# Designing a minibinder against a DUF3558 protein

A tyrosine sits in a loop at the edge of this site, offering a binder an aromatic face and a hydroxyl group. Beside it lie strands that mix hydrophobic and charged side chains. The target is a DUF3558 domain-containing protein from Dactylosporangium, possibly a single domain of it, and the binder has 71 residues.

Target sequence: MTLRTAVLSASVLLALAGCGDDPSGQAQQAETKRNGGLYDAVDVCGLATDDQLKAALGEAPGTKERRDTDSLKACAVDGASGDFYLFMVLVRPSMGAAQQVAYDKNAAKDAKSIDATTFSSVSDGEAHVETANGELVVRVSLVYYQDGGSITDGPAVVGRLHTLLGAITRKT

Starting binder: MITLSEDEIESFPFYSEEFRFQVYRLIRKYEEAKSPRAKRRELRQIIVLLKRYPGAPEELYQKAKELLREL

Predicted structure:
């Protein structure tokens, strides 16, 4: 795992955010509530309702497929049209979630910050939003599979994916 | 016919686990599709996905194109 610090100006938020409001509970919960136990047992396909999936996809959801590996846990959700599918992904990174997101943002094409821990990226066939949530990285992507195809209305799609991302982070 | 197992897909020098997952899903959808129209749709999607990754397995790309021509 690389230790090249890709974290820019927002990295100090980890240290100070937990101290202000409810120091004993918030600080511990922020570091432990997204712990290894959650990642080890989570079913990512269970983290969103069908209504939330429909909102993100822009059409009715179809088949869902869970995929768990050593490095990530994911759910792929088909759109009813067969032209799109949605990925929901959880990662427990060794470098820490905020640093992993900063690294991912620097590697992403045309990445834009949404807030201190969240970025979006839109390419020809994929829209992606990603955030740090405690010890976990949460990613949501919408993928379009037609040749020469593109994500139409990137900002609107990013908004839909960001809403789903929020729903997932509230459950992790 | 694309009849790769999950282990065989994971052995390819792919760049990411998400990409491997995408490829595996589309291959399975192609294999399970019942009509020539459905099979052609999945093959076209496989071809598009593989074109997005410069390091994608050339042999899989060529096989997908060959199968599409046969349908």
């Amino acid at each position: 795992m690389t230790l090249r610090t890709a974290v820019l100006s927002a990295s100090v938020l980890l240290a100070l955010a937990g101290c202000g409001d409810d120091p004993s509970g918030q600080a511990q919960q922020a570091e432990t509530k997204r712990n290894g136990g959650l990642y080890d047992a989570v079913d990512v396909c269970g983290l969103a309702t069908d209504d939330q999936l429909k909102a993100a996809l822009g059409e009715a959801p179809g088949t869902k497929e869970r995929r768990d590996t050593d490095s990530l846990k994911a759910c792929a959700v088909d759109g009813a049209s067969g032209d799109f599918y949605l990925f929901m992904v959880l990662v427990r990174p060794s470098m820490g979630a905020a640093q992993q997101v900063a690294y991912d943002k620097n590697a992403a094409k045309d990445a834009k910050s949404i807030d201190a821990t969240t970025f979006s990226s839109v390419s020809d066939g994929e829209a992606h939003v990603e955030t740090a949530n405690g010890e976990l990285v949460v990613r949501v992507s919408l993928v379009y599979y037609q040749d020469g195809g593109s994500i139409t209305d990137g900002p609107a799609v990013v908004g839909r994916l960001h809403t789903l991302l929020g729903a997932i982070t509230r459950k992790t | 016919m694309i009849t790769l197992s999950e282990d065989e897909i994971e052995s390819f020098p792919f760049y990411s686990e998400e990409f491997r997952f995408q490829v595996y899903r589309l291959i399975r959808k192609y294999e399970e599709a019942k009509s020539p129209r459905a099979k052609r749709r999945e093959l076209r999607q496989i071809i598009v996905l593989l074109k997005r990754y410069p390091g994608a397995p050339e042999e899989l790309y060529q096989k997908a194109k060959e199968l599409l021509r046969e349908l």

Every structure and outcome here is computed, and none has been checked by experiment.

The binder's second helix lies across the target's strands, while its third meets the loop holding that tyrosine, Tyr145. Each step applies one or more swaps to the best design so far and is judged against it.

## Step 1: K29R

The binder's Lys29, in helix 2, forms a salt bridge with the target's Asp78. The predicted effect of K29R on binding is favorable, and the swap is kept. Arginine preserves the bridge, and elsewhere the binder's Arg25 and Arg52 gain hydrogen bonds to the target's Tyr145 and Gln146 backbone, respectively. The longer side chain may let the helices settle differently.

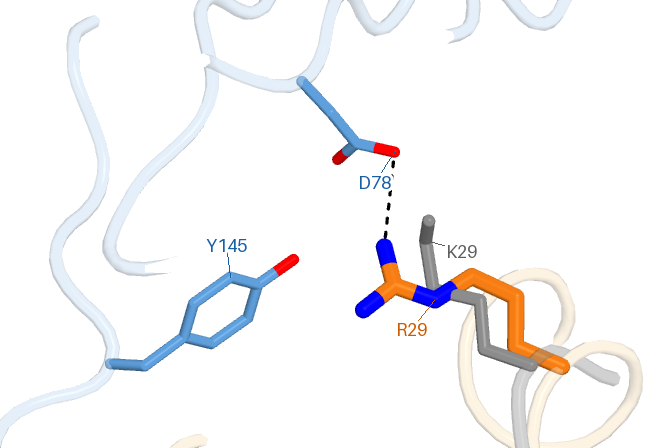
K29R near the target's Asp78 and Tyr145, with the old side chain gray, the new one orange and target residues blue. Dashes in these pictures mark polar contacts in a single prediction; the text counts only contacts that most of the models share.

## Step 2: F21Y

The binder's Phe21, in helix 2, rests against the target's Glu65, Arg66, Arg67, Ala74, Ala76 and Phe87. The prediction classes F21Y as strongly affinity-reducing, so it is dropped. The variant cannot be placed reliably on the target. The added hydroxyl probably lacks room or a polar partner.

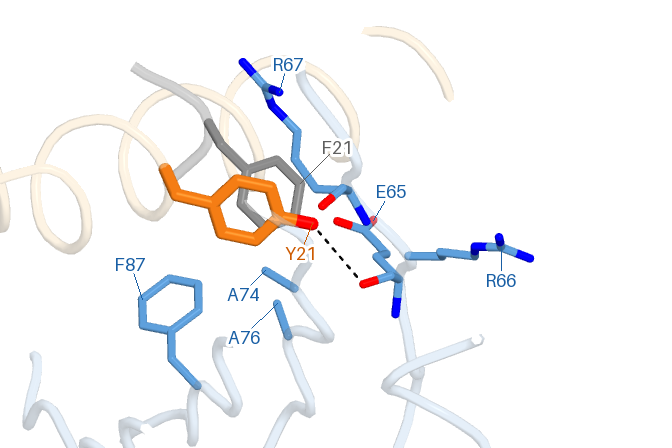
F21Y with the target's Glu65, Arg67, Ala74, Ala76 and Phe87.

## Step 3: Q22F

The binder's Gln22, also in helix 2, hydrogen-bonds to the target's Tyr85 and lies against both that ring and Phe87. For the Q22F variant, the modelled interface binds much worse, and glutamine stays. No convincing complex emerges. Aromatic neighbors might seem to invite another ring, but phenylalanine cannot make the hydrogen bond and may be too bulky.

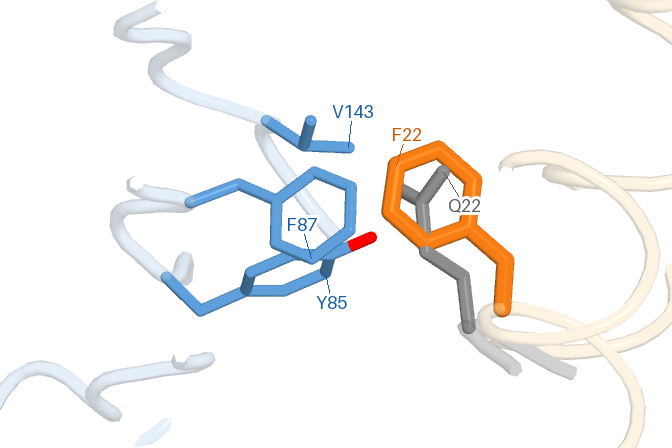
Q22F beside the target's Tyr85, Phe87 and Val143.

## Step 4: R40K

The binder's Arg40, in helix 3, has no lasting contact with the target. The R40K variant shows improved predicted binding and becomes the best design so far. Lysine makes no steady contact either, so the contacts do not explain the gain.

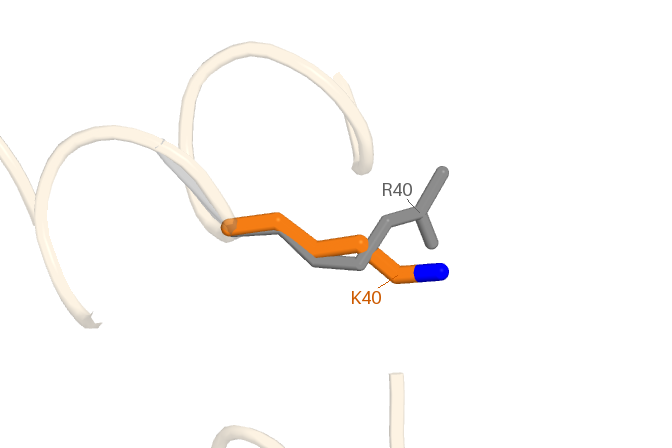
R40K, with no target residue near enough to draw.

## Step 5: Q45H

In helix 3, the binder's Gln45 hydrogen-bonds to the backbone of the target's Gly82 and leans on Tyr145. The Q45H variant is expected to gain affinity and is carried forward. Histidine gives up the hydrogen bond but still meets Tyr145, where a flat ring may fit better. Elsewhere, the binder's Arg29 adds a salt bridge to the target's Glu65, while the binder's Tyr53 loses its hydrogen bond to the target's Glu126.

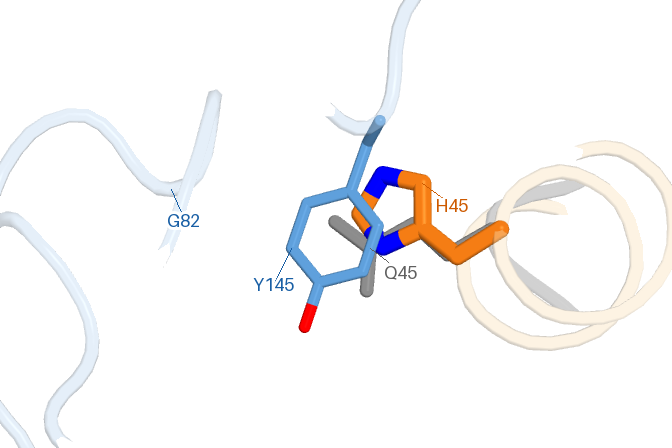
Q45H with the target's Gly82 and Tyr145.

## Step 6: E32A

The binder's Glu32, in helix 2, has no regular partner on the target. The computed effect of E32A is essentially neutral, and it is not adopted. Alanine also stays clear of the target, and a new contact between the binder's Leu49 and the target's Tyr85 brings no evident benefit.

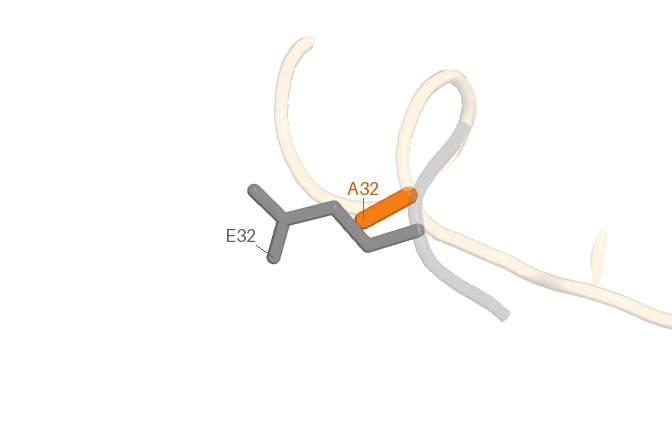
E32A, with no target residue within drawing range.

## Step 7: V48H

The binder's Val48, in helix 3, sits against the target's Tyr145 and Asp147. V48H is predicted to be strongly affinity-reducing and is discarded. Histidine touches the target's Tyr145 and Gln146 and hydrogen-bonds to the Tyr144 backbone. However, the binder loses other contacts, including those from its Arg29 to the target's Glu65 and from its Arg52 to the Gln146 backbone. The larger ring probably shifts the binder, so an added hydrogen bond can come at a net cost.

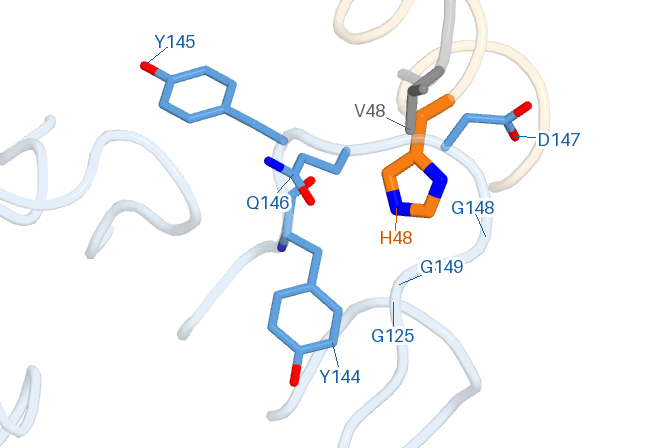
V48H along the target's Tyr144, Tyr145, Gln146 and Asp147.

## Step 8: K51F

The binder's Lys51, further along helix 3, forms a salt bridge with the target's Asp147. For K51F, the interface is computed to bind far worse, and lysine is retained. The variant's position on the target is uncertain. A likely cause is that a nonpolar ring cannot pair with the carboxylate.

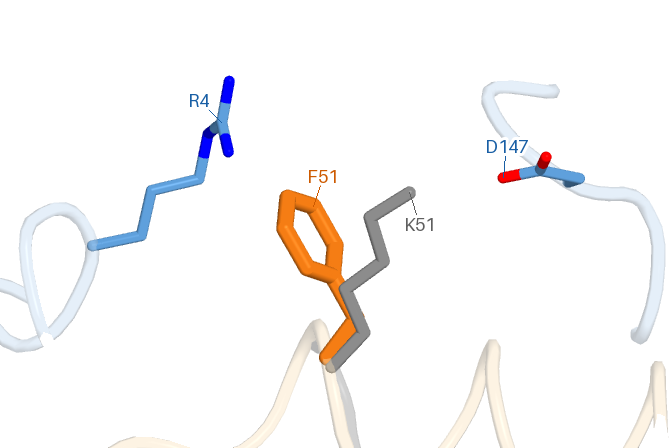
K51F with the target's Asp147 and Arg4.

## Step 9: E17T

The binder's Glu17, early in helix 2, hydrogen-bonds to the target's Ser71 and touches Leu72. The E17T variant shows sharply reduced binding in the prediction and is set aside. Threonine only grazes Leu72, and the binder's Phe21 loses contact with the target's Glu65. The shorter side chain probably cannot reach Ser71.

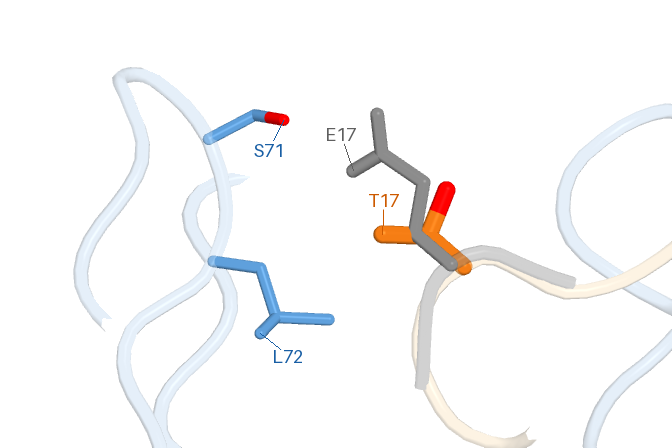
E17T near the target's Ser71 and Leu72.

## Step 10: R52N

From helix 3, the binder's Arg52 hydrogen-bonds to the target's backbone at Gly125, Tyr144 and Gln146. The R52N variant is expected to lose much of its affinity, so arginine remains. No dependable binding arrangement is found. Asparagine presumably lacks the length and the spread of donors needed to span these backbone groups.

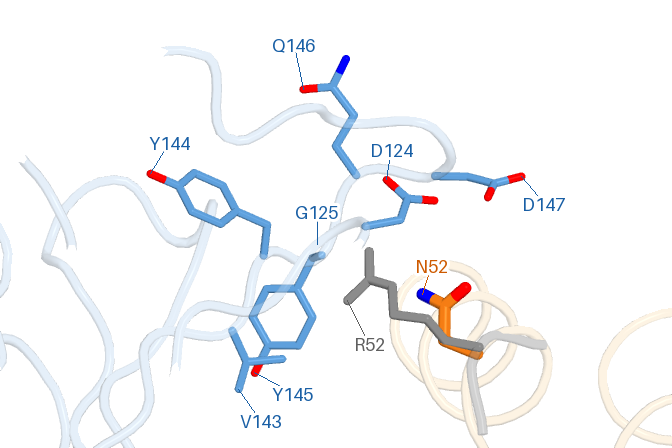
R52N with the target's Gly125, Tyr144 and Gln146.

## Step 11: R25L+L49Y

The binder's Arg25, in helix 2, forms salt bridges with the target's Glu65 and Asp78, hydrogen-bonds to Tyr145, and touches Ala76 and Tyr85. The binder's Leu49, in helix 3, just brushes the target's Tyr85 and Val143. The predicted effect of R25L+L49Y is severely detrimental, and neither swap is kept. The complex is too uncertain to assign contacts. Losing arginine's polar network is a plausible cause, but tyrosine could also crowd the interface, and the two cannot be separated.

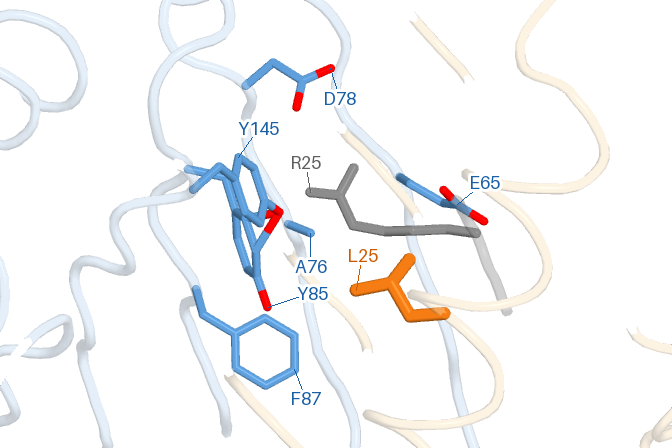
R25L, one swap of the pair, with the target's Glu65, Asp78, Tyr85 and Tyr145.

## Step 12: Y15P+R29H

The binder's Tyr15, in a loop, makes no steady target contact, while its Arg29 forms salt bridges with the target's Glu65 and Asp78. The prediction classes Y15P+R29H as affinity-enhancing, and both swaps go forward. Pro15 also stays off the target. His29 replaces the bridges with a hydrogen bond and close contact to Glu65, and the binder's Tyr53 regains its bond to the target's Glu126. Proline may stiffen the loop, or histidine may fit Glu65 better; neither can be credited alone.

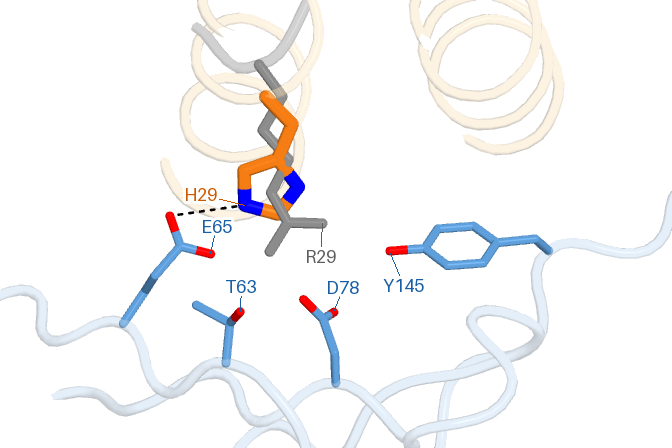
R29H, one swap of the pair, with the target's Glu65 and Asp78.

## Step 13: L26I

The binder's Leu26, in helix 2, presses on the target's Tyr145. For L26I, the modelled interface binds much worse, and leucine stays. Isoleucine still touches Tyr145, and the binder's Phe21 picks up the target's Ala76, but the binder's Glu18, Arg25 and Arg52 lose contacts with the target's Leu72, Tyr85 and Gly125, respectively. Branching nearer the backbone may disturb how the helix sits.

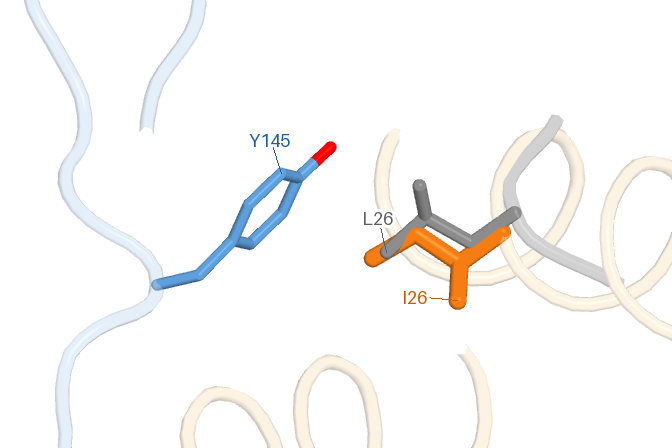
L26I beside the target's Tyr145.

## Step 14: Y53A

The binder's Tyr53, in the loop after helix 3, hydrogen-bonds to the target's Glu126. The Y53A variant shows roughly unchanged predicted binding and is not taken up. Alanine makes no lasting contact, which suggests that this hydrogen bond contributes little.

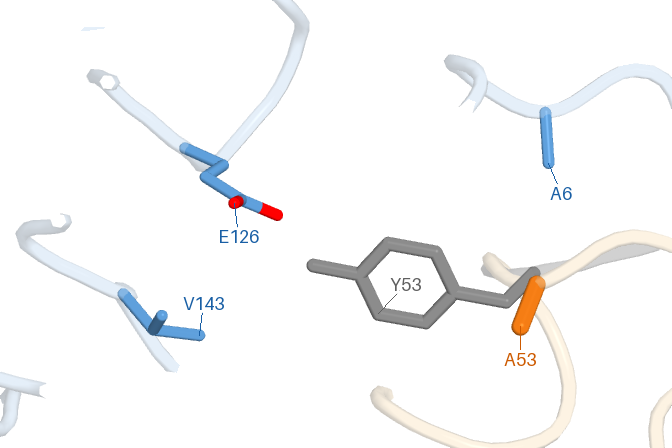
Y53A with the target's Glu126, Val143 and Ala6.

## Step 15: F21L

The binder's Phe21 now contacts the target's Glu65, Arg67, Leu72 and Phe87. The F21L variant is expected to lose affinity heavily and is dropped. It has no reliable placement on the target. Together with F21Y, this suggests a need for a full aromatic ring without a polar tip.

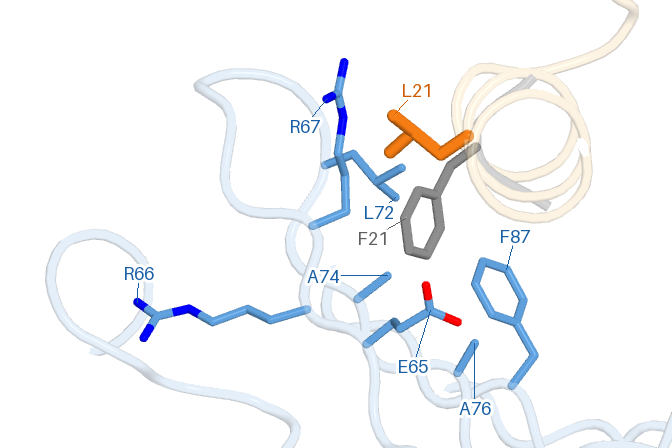
F21L with the target's Glu65, Arg67, Leu72 and Phe87.

## The final design

The best design overall comes from step 12 and differs from the start by Y15P+K29H+R40K+Q45H. It is predicted to bind far better than the starting binder, with a confidently modelled interface.

Final binder: MITLSEDEIESFPFPSEEFRFQVYRLIRHYEEAKSPRAKKRELRHIIVLLKRYPGAPEELYQKAKELLREL

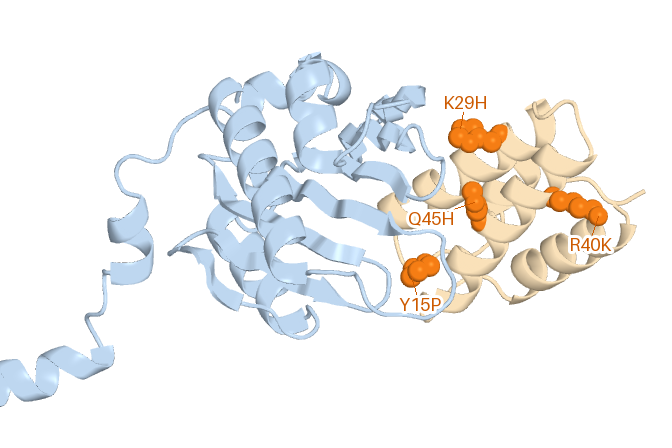
The final complex, with the target pale blue, the binder pale orange and the side chains that differ from the start as orange spheres.

## What this target wants

Along the target's strands, the predictions favor phenylalanine at binder position 21 and glutamine at 22, facing Phe87 and Tyr85. The acidic Glu65 and Asp78 appear to suit arginine at 25, with arginine or histidine at 29, although the swaps at 25 and to His29 were tested only in pairs. Glutamate is preferred over threonine at 17, even though its contacts are not steady in the final model. The binder's Glu18 and Arg28 form salt bridges with the target's Arg139 and Glu65, but remain untested.

Around the target's Tyr145, the predictions favor leucine at binder position 26, histidine at 45 and a compact valine at 48. They also favor lysine at 51 for Asp147 and a long arginine at 52 for the nearby backbone. Positions 32 and 53 tolerate alanine.

The swaps to avoid are those that shorten far-reaching polar side chains, put a nonpolar ring in place of a polar partner, or reshape the close fit at 21, 26 and 48, even conservatively.